The target was a chemoreceptor zinc-binding domain-containing protein from Cyanophyceae, possibly just one domain of it.

Target sequence: MVNFSLAKAKHAIWNVKLTTFIGCNNAAAPENCLVSYRDCQFGKWLYTQGLSGYRTLAEMREIELVHRQLHQMALEVIQLKEANQIQMAQEKVIEMQIVSQRMMQLMDKVAQTATVSSQN

Starting nanobody (VHH), numbered sequentially along the chain: QVQLVESGGGLVQAGDSLRVSCAGSGFTDRVVIMGWFRQAPGKEREFVASIYDDDDEYYADSVRGRFTISRDNAESMMYLQMNSLKPEDTAVYYCAALIRRRPSPNGPRLSIYWGQGTQVTVSS

The predicted pose of the binder on its target:
């Protein structure tokens, strides 16, 4: 069974690292925010297990696009922090948290579909 | 044009209840999450509560059990019922909406809209 809970946890850690980066003057940008959307911990799960099992679900396709949007937003946060625009970076992270909530909702819907299908 | 307008803020005493409202207009696409955030003086804006398009509700630990989020889709309204208010709840309260735009060649895009905020002050 594909482990949706582990994938959600990988994303939550990514969010915490980005928030910590903004709050620390000397923190280096988190490495998972500097790699492509395919190569972060959540992205590796998405392109090896998530999509291979559930590509035809509309929810899974939206997860892929929302995840790409989150990586674009993360690069904007890093650019704002490096330009010393800390308040704007903080506002963008809050917006990313809302977008992340949508991705987590979609993950739960796909997990529910997977459970029903395995029972039938 | 999407607009969100909060109302219902005010000055109350510790232990009182207050309900804040968020009126939405201009929704031409699917609203997938609505929520409340707050910002106290000198602090970062923080999450308070959210309600999803399937009616699931989520709360920050500091307000769970005291605050209740709800919505009325027919009237495009969202509410936050705040009970057992504490001085620590003093903040500007903002509503937010996450809207899924129609698909484009690059796929669907989520847009975030914010209200202007309503002040809630809880005196001891």
């Amino acid at each position: 069974m594909v482990n949706f809970s582990l994938a959600k946890a990988k994303h939550a850690i990514w969010n915490v690292k980005l928030t910590t980066f903004i709050g620390c003057n000397n923190a280096a940008a988190p490495e998972n925010c500097l790699v492509s959307y395919r190569d972060c911990q959540f992205g590796k799960w998405l392109y090896t297990q998530g999509l291979s099992g559930y590509r035809t679900l509309a929810e899974m396709r939206e997860i892929e696009l929302v995840h790409r949007q989150l990586h674009q937003m993360a690069l904007e946060v890093i650019q704002l922090k490096e330009a010393n625009q800390i308040q704007m970076a903080q506002e963008k992270v809050i917006e990313m948290q809302i977008v992340s909530q949508r991705m987590m909702q979609l993950m739960d819907k796909v997990a529910q579909t997977a459970t029903v299908s395995s029972q039938n | 044009q999407v607009q969100l307008v909060e109302s219902g803020g005010g000055l109350v005493q510790a232990g009182d209840s207050l309900r804040v409202s968020c009126a939405g207009s201009g929704f031409t696409d699917r609203v997938v999450i609505m929520g409340w955030f707050r910002q106290a003086p000198g602090k970062e804006r923080e999450f308070v509560a959210s309600i999803y398009d399937d009616d699931d509700e989520y709360y920050a630990d500091s307000v769970r059990g005291r605050f209740t989020i709800s919505r009325d889709n027919a009237e495009s309204m969202m509410y936050l019922q705040m009970n057992s208010l504490k001085p620590e709840d003093t903040a500007v309260y903002y509503c937010a909406a996450l809207i899924r735009r129609r698909p484009s060649p690059n796929g669907p895009r989520l847009s975030i809209y914010w209200g202007q905020g309503t002040q809630v002050t809880v005196s001891s």

Every structure and effect described here came from computer prediction, and none was measured.

## Design 1: V32L, M34K, R109I

With V32L and M34K in CDR1 and R109I in CDR3, the nanobody was predicted to rank far above the starting sequence as a binder. Position 32 lay against target R102 before and after, and position 34 had no lasting target contact in either form.

The visible change was at binder position 109. Arginine had rested against target Q69, whereas isoleucine covered target L65 and V66 and made a backbone hydrogen bond to Q69. A branched hydrocarbon plausibly suited that nonpolar patch, although no substitution was tested alone. All three were carried forward as the working design.

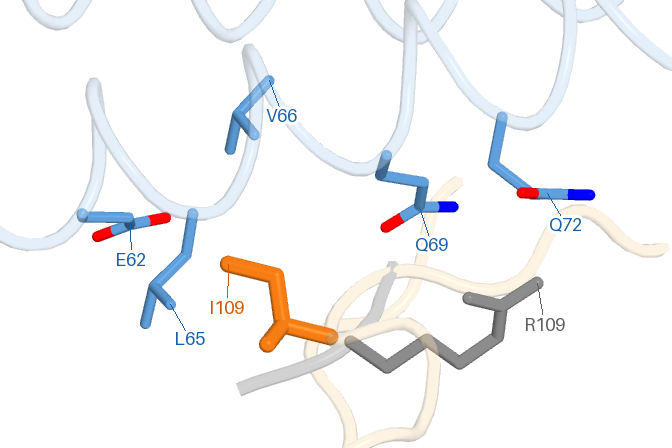
R109I near target L65, V66 and Q69, with the old side chain in gray, the new one in orange and target residues in blue. These views use one predicted model apiece and draw its polar contacts as dashes; the text goes by what most predictions agree on, which may be fewer bonds.

## Design 2: D53N, L98Y, I109S

Combining D53N in CDR2 with L98Y and I109S in CDR3 was predicted to be strongly destabilizing for binding, and the nanobody could not be placed reliably. Binder D53 had hydrogen-bonded to target Q105, L98 had touched target I98 and R102, and I109 had covered target L65 and V66. The lost charge, the bulky ring or the small polar serine could each have contributed.

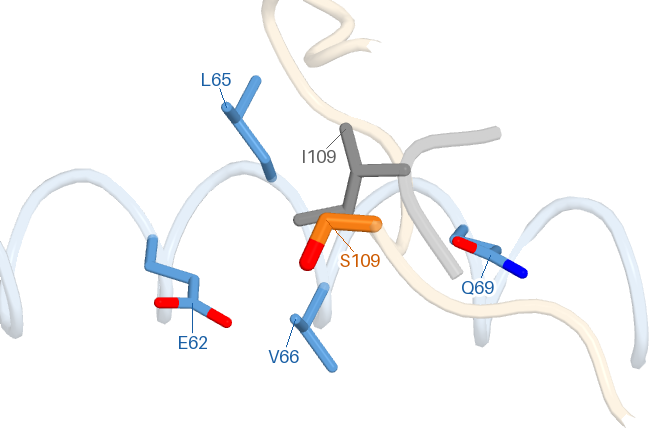
I109S laid onto the earlier design's pose, near target L65, V66 and Q69.

## Design 3: L32K, S50Q, P108T

With L32K in CDR1, S50Q in CDR2 and P108T in CDR3, predicted affinity fell sharply, and no dependable binding arrangement emerged. Binder L32 had sat against target R102, so lysine there may have met charge repulsion. S50 had only grazed target Q101, while P108 had leaned on target Q69 and may have stiffened its loop. These effects could not be separated.

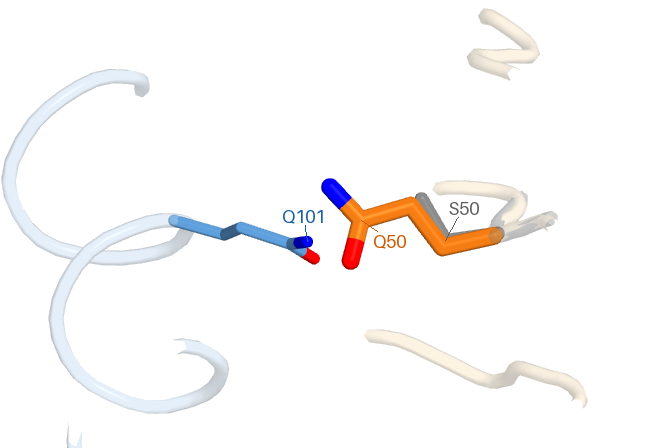
S50Q laid onto the earlier design's pose, beside target Q101.

## Design 4: I33T

On its own, I33T in CDR1 greatly weakened the computed affinity and left the complex poorly defined. The isoleucine had nestled against target Q101 and R102. Threonine is also branched, but it is smaller and carries a hydroxyl. This suggested that the site needed nonpolar bulk: glutamine and arginine have polar tips, but their carbon stems offer a surface for hydrophobic contact.

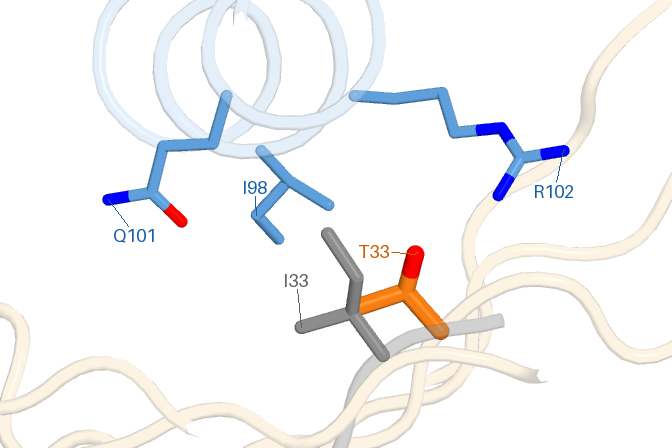
I33T with target I98, Q101 and R102.

## Design 5: I33T, D53N, P108L

The variant carrying I33T, D53N and P108L was predicted to be highly detrimental to binding, with no trustworthy placement on the target. It altered the binder residues facing target Q101 and R102, Q105, and Q69, respectively. Since I33T alone had already caused a large drop, the result said little about the other two substitutions.

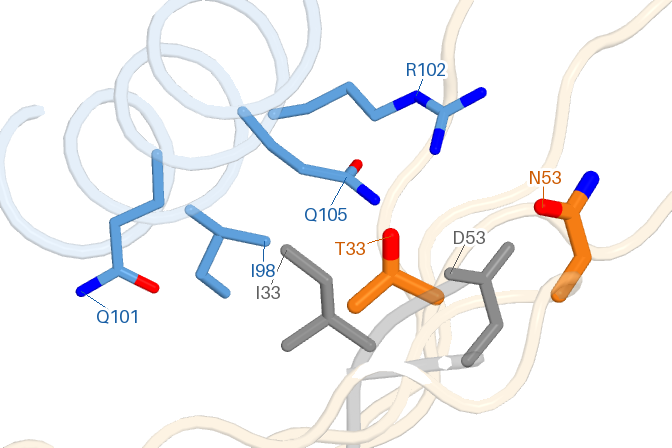
I33T and D53N with target I98, Q101, R102 and Q105.

## Design 6: I112V

With I112V in CDR3, the nanobody likely ranked above the working design as a binder. Isoleucine had contacted target E95, and valine kept that contact while also meeting target I98. Valine is one carbon smaller but still branched and hydrophobic, so it may have let this end of the loop settle more snugly against the helix. I112V joined the working design.

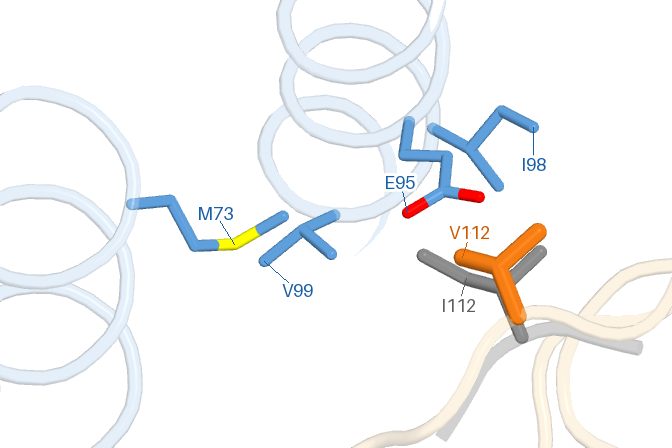
I112V among target M73, E95, I98 and V99.

## Design 7: L98M

The CDR3 substitution L98M was computed to destabilize binding severely. Methionine reached the same target residues as leucine, namely I98, V99 and R102, so its own contacts did not explain the drop.

Elsewhere, binder L110 gained contact with target V99, but Y52 lost target Q101 and D53 lost its salt bridge to target R102. The longer, unbranched side chain may have shifted how the nanobody sat, suggesting that shape mattered here as well as hydrophobicity.

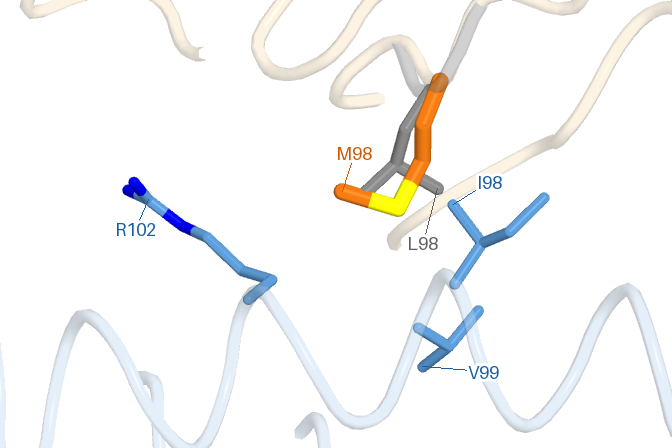
L98M with target I98, V99 and R102.

## Design 8: D54E

Once D54E was introduced in CDR2, predicted affinity fell. The aspartate had only brushed target Q105, while the longer glutamate hydrogen-bonded to it and formed a salt bridge with target K109.

However, neighboring binder D53 lost both its salt bridge to target R102 and its hydrogen bond to Q105, and Y52 came away from target Q101. The new interactions apparently did not repay the disturbance to the rest of the loop.

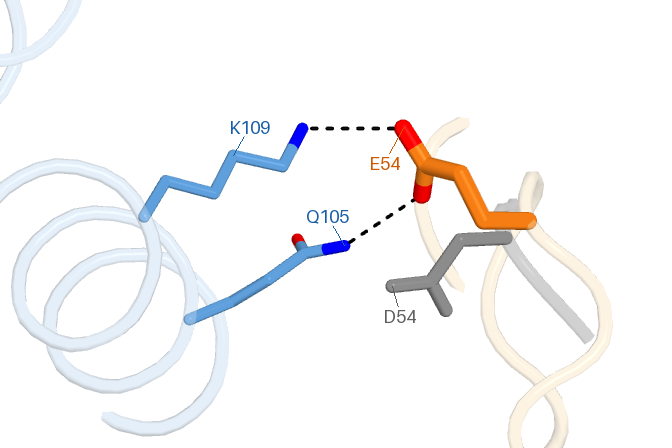
D54E with target Q105 and K109.

## Design 9: D54I, R100G, V112L

Together, D54I in CDR2 and R100G and V112L in CDR3 greatly weakened the expected affinity, and the binding position became uncertain. Binder R100 had formed a salt bridge with target E62, despite lying near the like charge of target R102. Glycine could not keep that bridge and may have loosened the loop. Leucine also added bulk where V112 had met target E95 and I98, and isoleucine removed a charge near target Q105. No single cause was isolated.

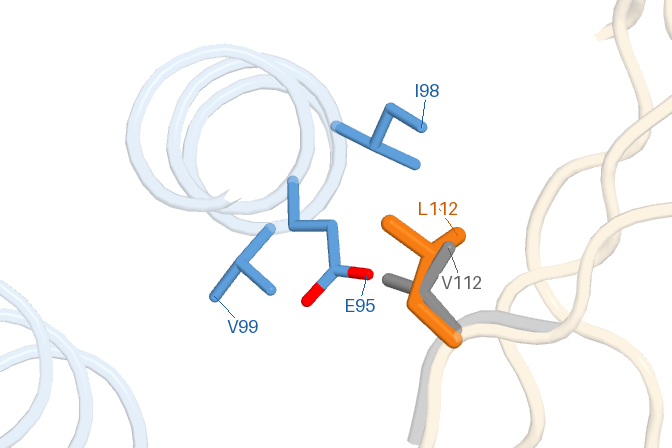
V112L laid onto the earlier design's pose, near target E95, I98 and V99.

## Design 10: I33L, P108S, V112I

The combination of I33L, P108S and V112I was judged very detrimental to predicted binding. Binder position 33 traded target Q101 and R102 for I98, position 108 traded target Q69 for L65, and position 112 kept target E95 but lost I98.

Other contacts changed too. Binder F47 met target Q101, Y52 hydrogen-bonded to that residue's backbone, and D54 paired with target K109. Meanwhile, binder E44 no longer rested against target Q90, D53 lost its bond to target Q105, and I109 left target L65. Even these fairly conservative substitutions seemed to reseat the nanobody. V112I undid an earlier gain, but its share of this loss was unknown.

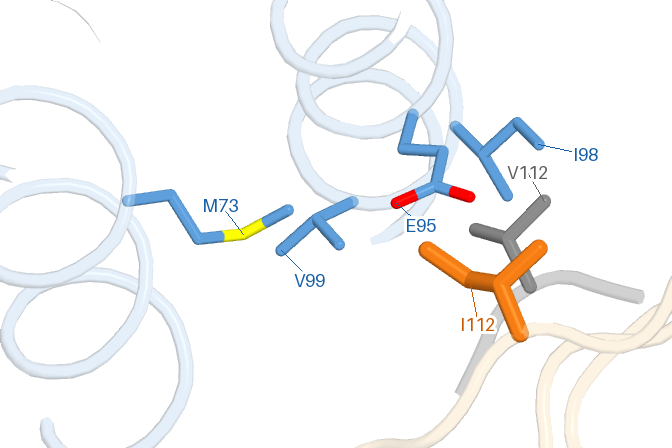
V112I with target M73, E95, I98 and V99.

## Design 11: L110E

With L110E in CDR3, the nanobody likely ranked far below the working design as a binder, and its orientation could not be established. Leucine had lain against target V66 and R102, with its backbone hydrogen-bonded to target Q69. An acid near R102 might look attractive, but burying a charge beside a valine probably cost more than any pairing could return.

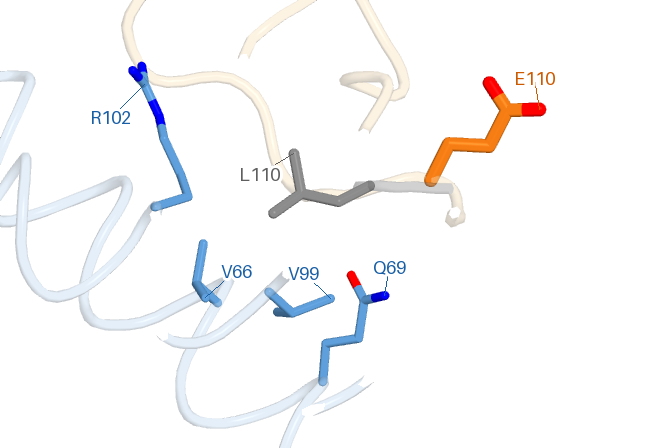
L110E laid onto the earlier design's pose, among target V66, Q69, V99 and R102.

## Design 12: D54L

The prediction for D54L in CDR2 was that it destabilized binding. A faint contact with target Q105 gave way to an equally faint one with target K109, which explained little. Since glutamate had also fared worse, charge alone was not the answer. The short aspartate may have helped maintain the loop's shape.

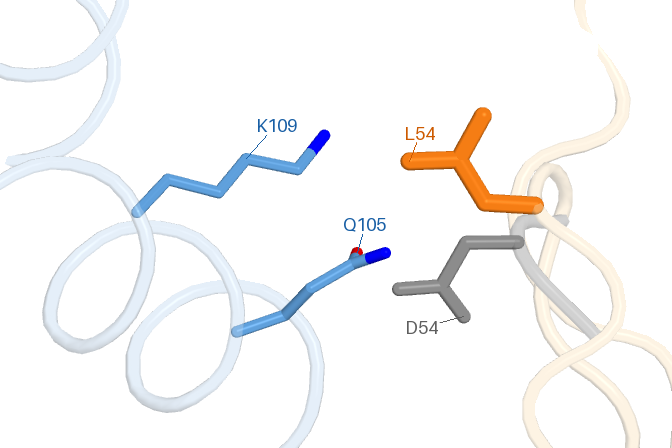
D54L near target Q105 and K109.

## Design 13: L98V

With L98V in CDR3, modelled affinity dropped steeply. The shorter valine still touched target I98 but no longer reached V99 or R102. Binder I33 gained contact with target I98 and F47 with target Q101, while framework W114 lost target I98. Like the methionine result, this pointed to a site that fitted leucine's particular length and branching.

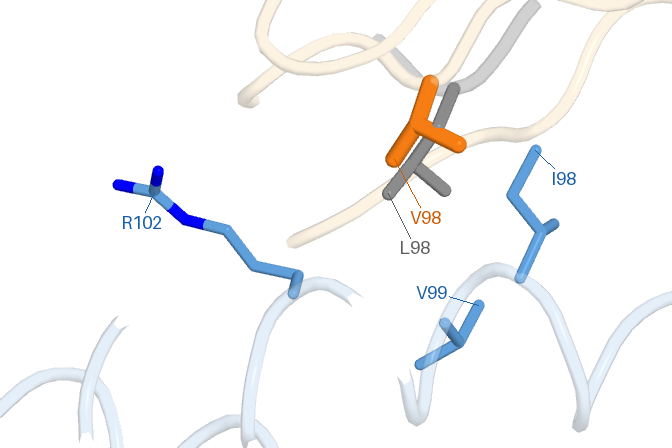
L98V with target I98, V99 and R102.

## Design 14: L98R, P108T, V112I

Introducing L98R, P108T and V112I, all in CDR3, greatly weakened predicted affinity and yielded no credible docking arrangement. Arginine replaced the leucine that had contacted target I98, V99 and R102, presumably bringing positive charge to a largely nonpolar spot beside another arginine. That was a plausible cause, but the proline at target Q69 and the valine at target E95 and I98 had also been replaced.

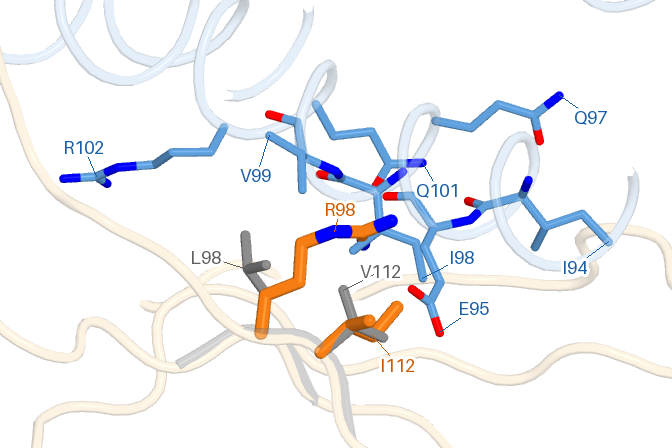
L98R and V112I laid onto the earlier design's pose, near target E95, I98, V99 and R102.

## Design 15: Y52H

The Y52H variant, altered in CDR2, proved roughly neutral for predicted binding. Like tyrosine, histidine rested against target Q101 and Q105, and it added a hydrogen bond to Q101. Either flat ring seemed adequate against these glutamines, and the new bond may simply have offset the smaller ring. The working design kept its tyrosine.

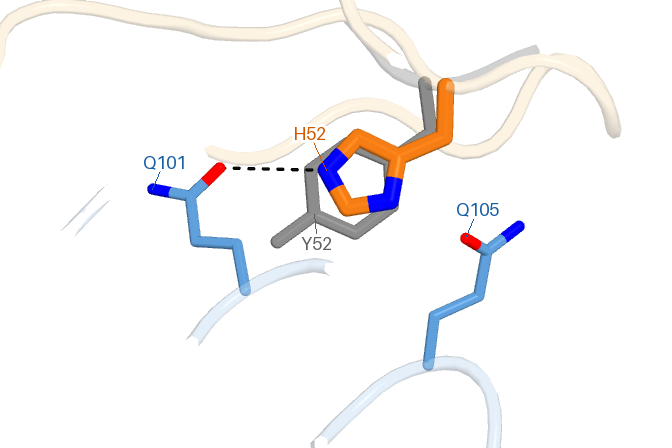
Y52H with target Q101 and Q105.

## Design 16: I33V, S50G, L110Y

With I33V, S50G and L110Y, the nanobody likely ranked below the working design as a binder. Tyrosine at binder position 110 retained leucine's contacts, extended to target E62 and V99, and hydrogen-bonded to target E62 and R102.

In contrast, V33 lost its hold on target Q101 and R102, and G50 gave up serine's marginal touch on Q101. Binder D53 also lost its interactions with target R102 and Q105, and L98 lost target V99. The losses apparently outweighed the gains, leaving the value of L110Y alone unresolved.

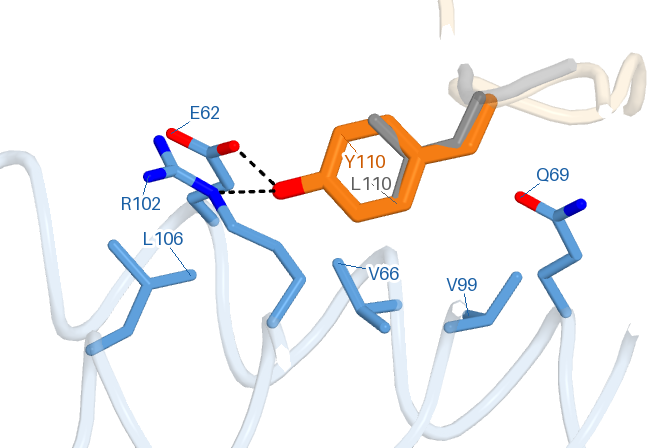
L110Y with target E62, V66, Q69, V99 and R102.

## Design 17: L98D

In the prediction, L98D in CDR3 was strongly destabilizing for binding, and no convincing complex formed. Aspartate put a short, charged side chain where leucine had covered target I98, V99 and R102. Any attraction to the arginine apparently could not make up for the lost hydrophobic fit, consistent with the other replacements at this position.

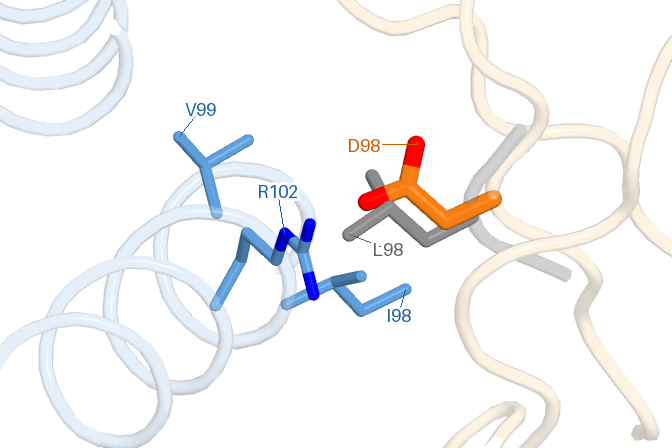
L98D with target I98, V99 and R102.

## Design 18: D53S

After D53S in CDR2, the expected affinity fell. Aspartate had made a salt bridge with target R102 and a hydrogen bond with target Q105, whereas the shorter, neutral serine held no consistent target contact. Those polar interactions therefore seemed useful, although losing them cost less than replacing binder L98.

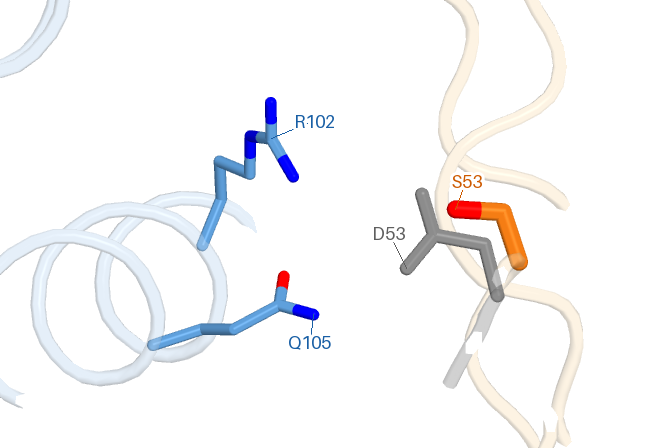
D53S near target R102 and Q105.

## The resulting nanobody

The best overall was design 6, carrying V32L, M34K, R109I and I112V. It was predicted to bind far better than the starting nanobody, with moderate confidence in the modelled interface.

Final sequence: QVQLVESGGGLVQAGDSLRVSCAGSGFTDRVLIKGWFRQAPGKEREFVASIYDDDDEYYADSVRGRFTISRDNAESMMYLQMNSLKPEDTAVYYCAALIRRRPSPNGPILSVYWGQGTQVTVSS

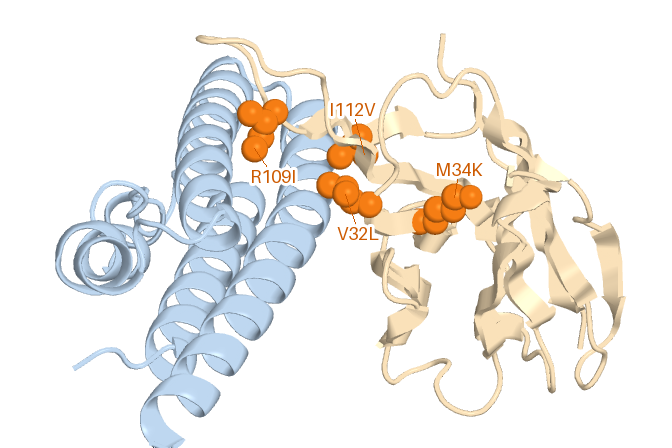
The whole final complex, with the target in pale blue, the binder in pale orange and side chains that differ from the start as orange spheres.

## What the predictions favored

The predictions favored closely fitted hydrophobic side chains on the target's helical face, especially around I98, V99 and R102. Binder position 98 needed leucine among the residues tried, with even methionine and valine faring far worse. Isoleucine was preferred at 33, against target Q101 and R102, and valine over isoleucine at 112, against target E95 and I98. Binder L110 and I109 covered the patch formed by target L65 and V66 and made backbone hydrogen bonds to Q69, though the benefit of I109 was never isolated. Framework F37 and W114 covered target I94 and I98, while E44 and R45 met target Q90 and I94, but none of these was varied.

Among polar positions, the predictions favored aspartate at binder 53, facing target R102 and Q105, and at 54, where it may have supported the loop. Position 52 accepted tyrosine or histidine. Binder R100, paired with target E62, and P108, beside target Q69, were changed only in combinations, so the case for keeping them was weaker.

The changes to avoid, by these predictions, were acids at binder 98 or 110 despite the nearby target R102, a smaller polar residue at 33, and substitutions that gained new contacts at the expense of established ones.